# Designing a minibinder for the chloroplast ATP synthase epsilon chain

The target was the chloroplastic ATP synthase epsilon chain of Bigelowiella natans.

Target sequence: MKLKVKIAIPGKVVWENEVDEVNIQTTTGKIGILPNHAPIIATVETSVLRMKSDESQNPILMVISDGYLSLEKNSIFIATDRCILEDNINASKLEEDYKTALERYNNAEKPGKKYIANKALKRINACYEILSYRNND

Starting binder: MLDREEVEEDFEDIYRESIEDGGFNFSEAFEELVEKYGVKSMEKLRELFELVTEFAKKYYPEYA

A model of the two together, with the target as the first chain:
């Protein structure tokens, strides 16, 4: 038995496959989902999404932004405004992107700009978590 | 049961307020509407996501 996962950003399904386990950060804590889990609808936070398949030792990792997770009948739908697949993480650019986002956060005059910059910082921190895991966790 | 016209009106209000507040954020707008309509099912969550996507493209082409 497998979990059927679909991850969508506005206008596009960016990832769709079957996995054995999903681990995700929600606003009420980290949750681990196995097949036959009770139905869920939860708000997810900008963080690392981790998924496992019994056929591989290596987890599937990606960054998702704030959004929602819905689980029904072993089907998981994740709606988010941004998803960064691990293969698309540009390690050589992260430090520059972090400095830019931090500068925007510190200089934001309006709450909306500060909120947007903070989300960018959280996404970049999640990218660092993935790189750290792959390098020597 | 999502009413497309009500969703569009509510989205426009959120969008206009967001611009005054320093910028539009899709997930913030989506979250506000999910809570307003009390969305409790995968089917309705997908329906709302598609509607908000459509309206965001209308006002904010970066989501095209």
């Amino acid at each position: 038995m497998k979990l059927k996962v679909k991850i969508a950003i506005p206008g596009k399904v960016v990832w769709e496959n079957e996995v054995d386990e999903v681990n995700i950060q929600t606003t009420t804590g980290k949750i681990g989902i196995l097949p036959n889990h009770a139905p869920i609808i939860a708000t997810v936070e900008t963080s690392v999404l981790r998924m496992k398949s019994d056929e591989s030792q290596n987890p599937i990792l990606m960054v998702i932004s704030d959004g929602y997770l819905s689980l029904e009948k072993n089907s998981i739908f994740i709606a988010t405004d941004r998803c960064i697949l691990e293969d698309n993480i540009n390690a050589s650019k992260l430090e520059e992107d972090y400095k830019t986002a931090l500068e925007r956060y510190n200089n934001a005059e309006k709450p909306g700009k500060k909120y947007i910059a903070n989300k960018a910082l959280k996404r970049i921190n999640a990218c660092y978590e993935i790189l750290s895991y792959r390098n020597n966790d | 049961m999502l009413d497309r016209e009500e969703v569009e009106e509510d989205f426009e209000d959120i969008y206009r307020e967001s611009i005054e507040d320093g910028g539009f954020n899709f997930s913030e707008a989506f979250e506000e509407l999910v809570e307003k309509y009390g969305v409790k099912s995968m089917e309705k969550l997908r329906e709302l996501f598609e509607l908000v996507t459509e309206f965001a493209k209308k006002y904010y082409p970066e989501y095209a």

All structures and binding outcomes here were computed, and would need testing at the bench.

## Round 1: Met42Tyr

In binder helix 3, Met42 lay against target Ser70, Leu71, Glu72, Ser75 and Phe77, its backbone hydrogen-bonded to Glu72. The predicted affinity of Met42Tyr came out far behind that of the starting binder, which remained the working design.

Tyrosine traded target Leu71 for Ile76, while binder Glu31 and Phe49 lost contact with target Tyr68 and Pro10, respectively. The rigid ring probably shifted the whole binder.

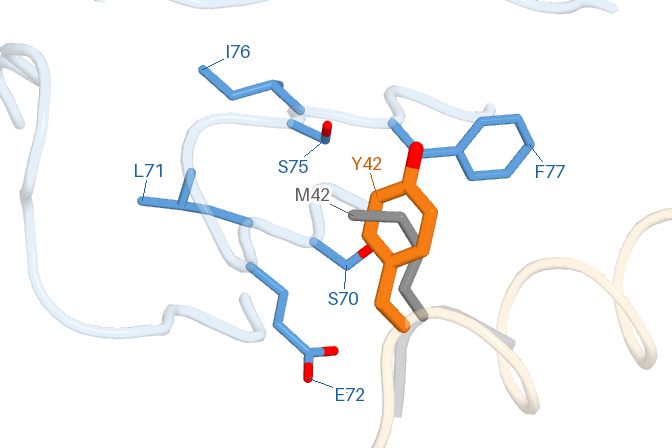
Met42Tyr near target Ser70, Glu72 and Phe77, with the old side chain gray, the new one orange and target residues blue. These views use one predicted model apiece and draw its polar contacts as dashes; a bond that most other predictions lack is treated as absent in the text.

## Round 2: Glu35Tyr

Glu35, in binder helix 2, only grazed target Tyr68. Modelled binding deteriorated slightly after Glu35Tyr, and the replacement was dropped. The new ring found no lasting partner, so it apparently added bulk without adding interface.

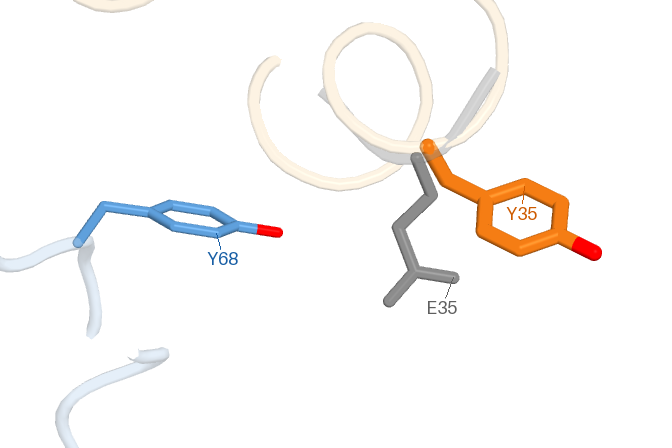
Glu35Tyr beside target Tyr68.

## Round 3: Thr53Gln

Thr53, in binder helix 3, rested on target Pro10. Against the working design, Thr53Gln was predicted to bind far more weakly and was discarded. The binder could not be placed reliably; perhaps the longer, polar glutamine did not fit where compact threonine had.

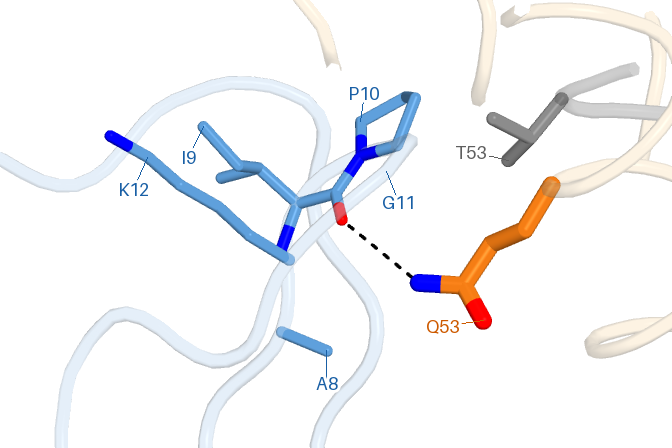
Thr53Gln near target Ile9, Pro10 and Gly11.

## Round 4: Gly22Tyr

Binder loop residue Gly22 brushed target Lys110 and Lys113. For Gly22Tyr, expected binding was far weaker than the working design's, so glycine stayed.

Tyrosine reached target Lys110, Pro111 and Gly112, but the backbone hydrogen bond between binder Asp21 and target Gly112 vanished. Binder Asn25 and Phe26 also left target Tyr115 and Asp81, respectively. The loop may have depended on glycine's small size and backbone freedom.

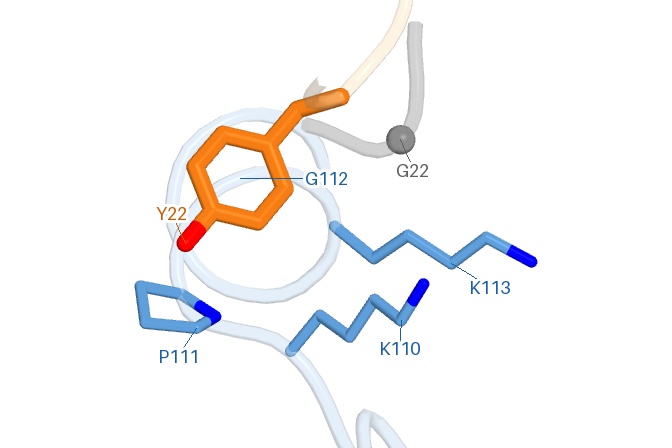
Gly22Tyr beside target Lys110, Pro111, Gly112 and Lys113.

## Round 5: Ser41Met

Binder loop residue Ser41 made marginal contact with target Ile41, Ser70 and Glu72. Computed binding of Ser41Met was judged far worse than the working design's, and serine was retained. No dependable bound arrangement emerged, possibly because methionine needed more room than this site offered.

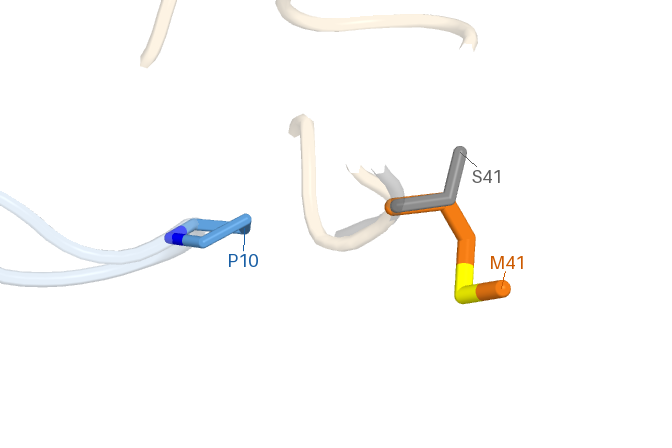
Ser41Met with target Pro10, the old binder overlaid on the new pose.

## Round 6: Ser27Asn

Ser27, in binder helix 2, sat against target Asp66 and hydrogen-bonded to target Asp81. The predicted affinity of Ser27Asn fell far behind the working design's, and it was rejected. The complex became uncertain, suggesting that the larger amide could not stand in for a small hydroxyl between these aspartates.

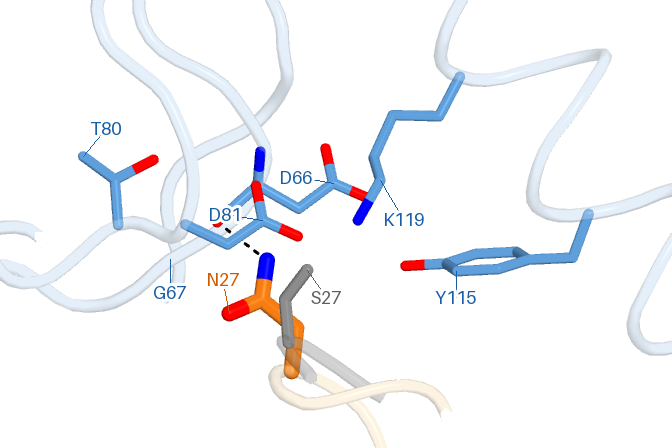
Ser27Asn near target Asp66, Asp81 and Tyr115.

## Round 7: Glu20Gln

Glu20, in binder helix 1, lightly touched target Lys110. Modelled binding remained comparable after Glu20Gln, which was not adopted. The backbones of binder Gln20 and Ser27 gained hydrogen bonds to target Lys110 and Asp81, respectively. Neither these nor the loss of charge seemed to matter overall.

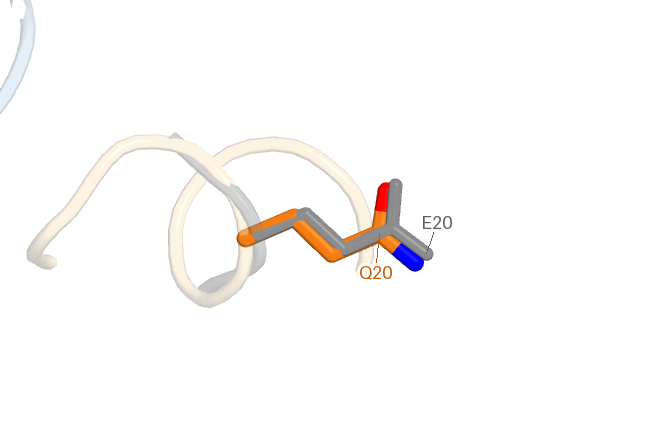
Glu20Gln, with no target residue near enough to draw.

## Round 8: Glu28Leu

Glu28, in binder helix 2, leaned on target Tyr115. Compared with the working design, Glu28Leu gave slightly stronger predicted binding and was carried forward. Leucine kept the same partner, and its nonpolar side chain probably suited the aromatic ring better than a carboxylate, which is costly to shield from water.

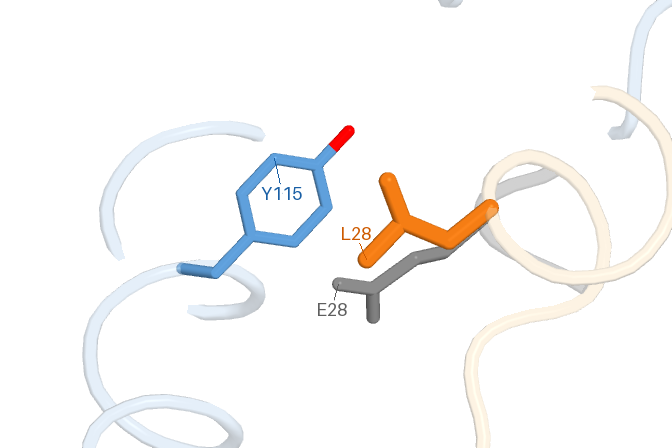
Glu28Leu beside target Tyr115.

## Round 9: Phe49Trp

Phe49, in binder helix 3, covered target Ala8, Ile9, Pro10 and Ala79. Phe49Trp was expected to bind far more weakly than the working design and was set aside.

Tryptophan exchanged target Ala8 for Thr80. Binder Met42 lost its hydrogen bond to target Glu72 and its contact with Ser75, and binder Phe26 left target Asp81. The larger ring plausibly unseated other parts of the interface.

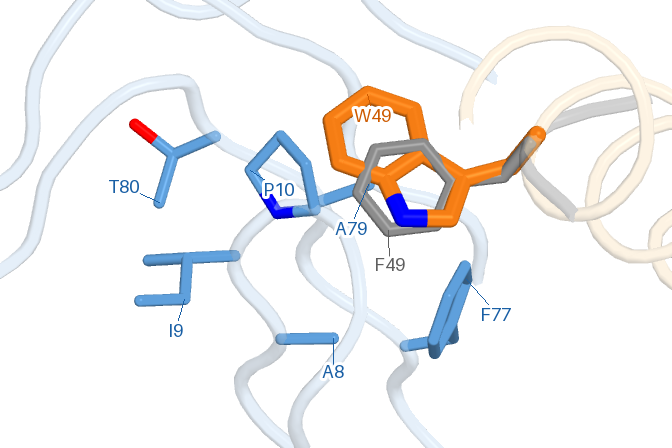
Phe49Trp among target Ala8, Ile9, Pro10, Ala79 and Thr80.

## Round 10: Tyr63Leu

Tyr63, in the binder's terminal loop, lay on target Pro10. Computed binding of Tyr63Leu was judged equivalent to the working design's, so tyrosine stayed.

Leucine still met Pro10, apparently supplying enough nonpolar surface. Elsewhere, binder Asn25 reached target Ile116 and Lys119, and binder Glu20 made a backbone hydrogen bond to target Lys110, without evident benefit.

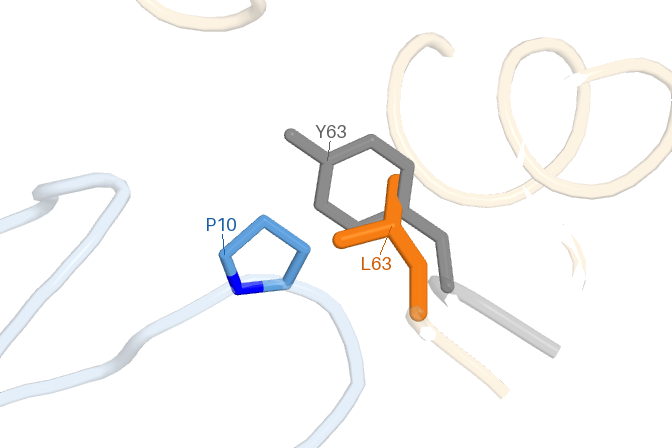
Tyr63Leu beside target Pro10.

## Round 11: Glu35Tyr

Binder Glu35, still at the fringe of target Tyr68, was replaced again, now with Leu28 present. The predicted affinity of Glu35Tyr came out behind the working design's, and glutamate stayed. Tyrosine again made no stable contact, suggesting an exposed position better suited to a charged residue.

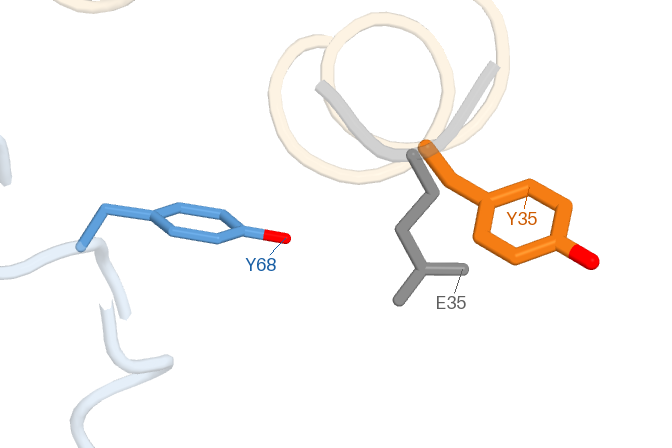
Glu35Tyr near target Tyr68.

## Round 12: Arg46Met

Arg46, in binder helix 3, touched target Phe77 but held its positive charge close to target Lys6. Modelled binding improved after Arg46Met, which joined the working design. Methionine preserved the Phe77 contact, so the likely gain was relief from repulsion while a long, flexible side chain still covered the ring.

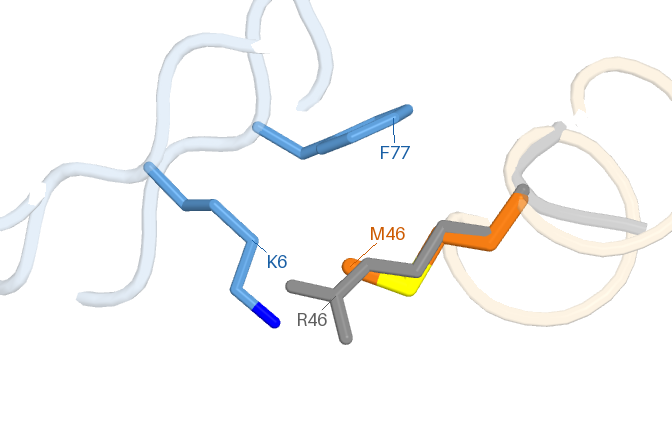
Arg46Met with target Lys6 and Phe77.

## Round 13: Met42Leu

Binder Met42 now spanned target Ser70, Leu71, Glu72, Ser75, Ile76 and Phe77. Relative to the working design, Met42Leu was far weaker in predicted binding and was abandoned.

Leucine kept Ser75, Phe77 and the backbone bond to Glu72, but no longer reached Ser70, Leu71 or Ile76. Binder Asn25, Phe26 and Ser27 lost contacts too. Together with the tyrosine result, this suggested a site that needed methionine's unbranched, flexible shape.

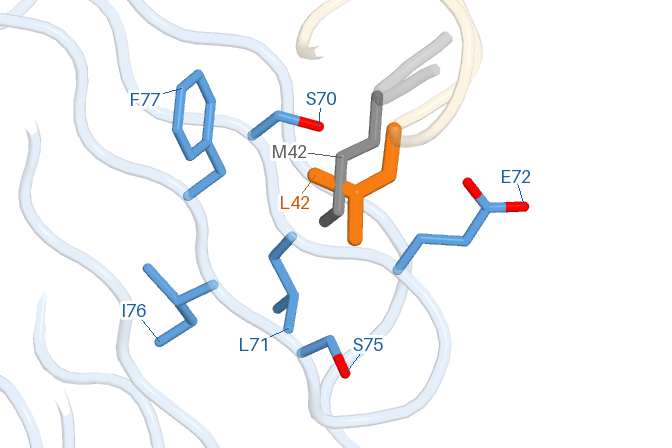
Met42Leu near target Ser70, Leu71, Glu72 and Phe77.

## Round 14: Glu31Lys

Glu31, in binder helix 2, lay along target Tyr68. For Glu31Lys, expected binding was stronger than the working design's, and the replacement was kept.

Lysine maintained that contact, and binder Leu45 gained one with target Ile41. Lysine's hydrocarbon stem can lie against a ring, and reversing the charge may have helped near target Asp66, although no salt bridge was seen.

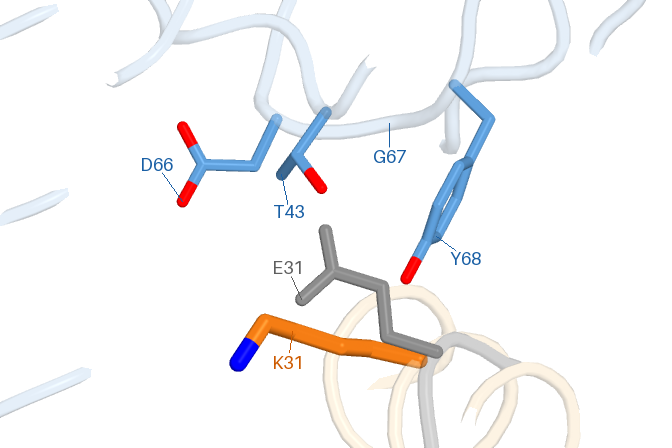
Glu31Lys near target Thr43, Asp66 and Tyr68.

## Round 15: Tyr63Leu

Binder Tyr63, still on target Pro10, was replaced again, now alongside Met46 and Lys31. Computed binding of Tyr63Leu was judged worse than the working design's, and it was dropped. This time leucine only skimmed Pro10, which may explain why a previously neutral replacement carried a cost in the new background.

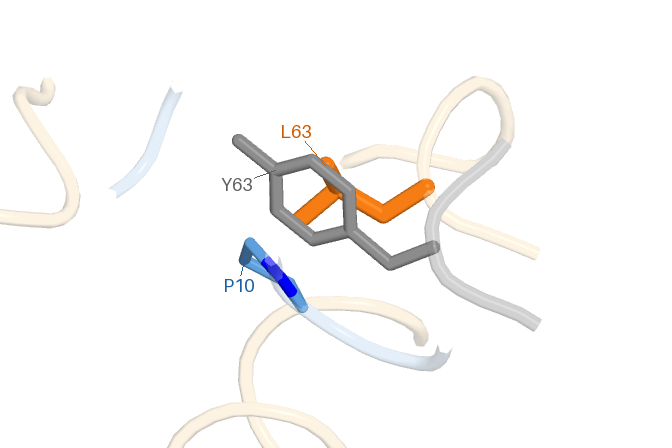
Tyr63Leu with target Pro10.

## Round 16: Asn25Ser

Binder loop residue Asn25 rested against target Tyr115. The predicted affinity of Asn25Ser came out even with that of the working design, which stayed unchanged.

Serine kept Tyr115 and hydrogen-bonded to target Lys119. Binder Ser27 gained hydrogen bonds to target Asp81 and Tyr115 but lost one to Asp66, and binder Leu45 left target Ile41. Gains and losses may have cancelled.

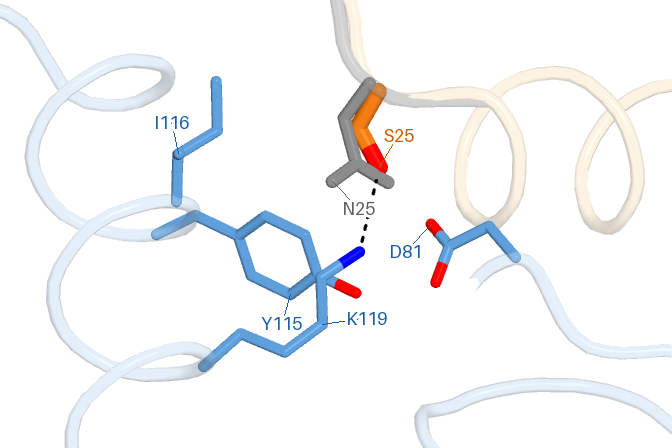
Asn25Ser near target Asp81, Tyr115 and Lys119.

## Round 17: Tyr63Trp

Binder Tyr63, against target Pro10, was next given a larger ring. Modelled binding remained comparable after Tyr63Trp, which was not taken up. Tryptophan held the same contact, consistent with coverage of the proline mattering more than which side chain supplied it.

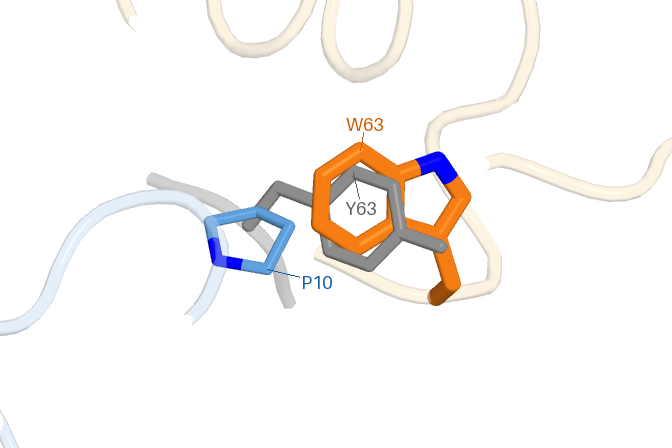
Tyr63Trp beside target Pro10, the old binder overlaid on the new pose.

## Round 18: Ala64Ser

Ala64, at the binder's C-terminus, scarcely reached target Gly11. Ala64Ser and the working design were equivalent in predicted binding, so alanine stayed. Serine made only glancing contact with target Pro10, and the position was probably too peripheral for a hydroxyl to matter.

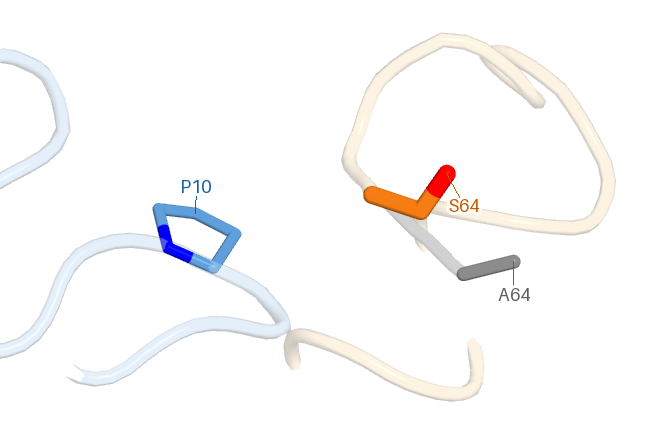
Ala64Ser near target Pro10.

## Round 19: Phe49Val

Binder Phe49 still occupied the patch formed by target Ala8, Ile9, Pro10 and Ala79. Phe49Val was expected to bind far more weakly than the working design and was discarded. No trustworthy complex resulted. Valine was probably too short for a site where tryptophan had seemed too large.

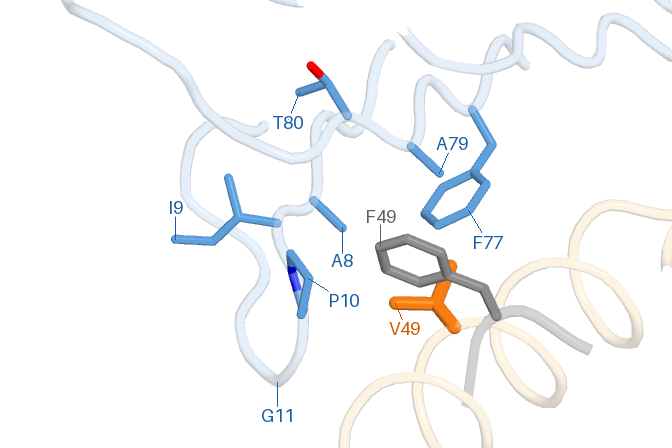
Phe49Val among target Ala8, Ile9, Pro10 and Ala79.

## The final design and what the predictions favored

The best design was Glu28Leu/Glu31Lys/Arg46Met, with a confidently modelled interface and far better predicted binding than the starting binder.

Final binder: MLDREEVEEDFEDIYRESIEDGGFNFSLAFKELVEKYGVKSMEKLMELFELVTEFAKKYYPEYA

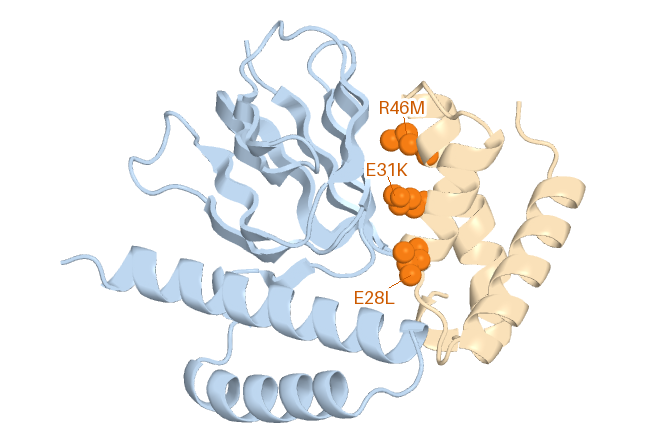
The final complex, with the target pale blue, the binder pale orange and the Glu28Leu/Glu31Lys/Arg46Met side chains as orange spheres.

The predictions favored a closely fitted core: flexible methionine at binder position 42 against the target strands bearing Ser70 and Phe77, phenylalanine at 49 over target Ala8, Ile9, Pro10 and Ala79, and a small hydroxyl at 27 beside target Asp66 and Asp81. They also favored keeping binder Gly22, Ser41 and Thr53 small, and an aromatic ring at 63 on target Pro10.

The predicted gains came from changing charge while preserving contacts with the target's aromatic rings: nonpolar residues at binder positions 28 and 46, facing target Tyr115 and Phe77, and lysine at 31, facing target Tyr68. The predictions argued against positive charge near target Lys6, tyrosine at binder position 35, extra bulk at the small residues, and reshaping binder Met42 or Phe49.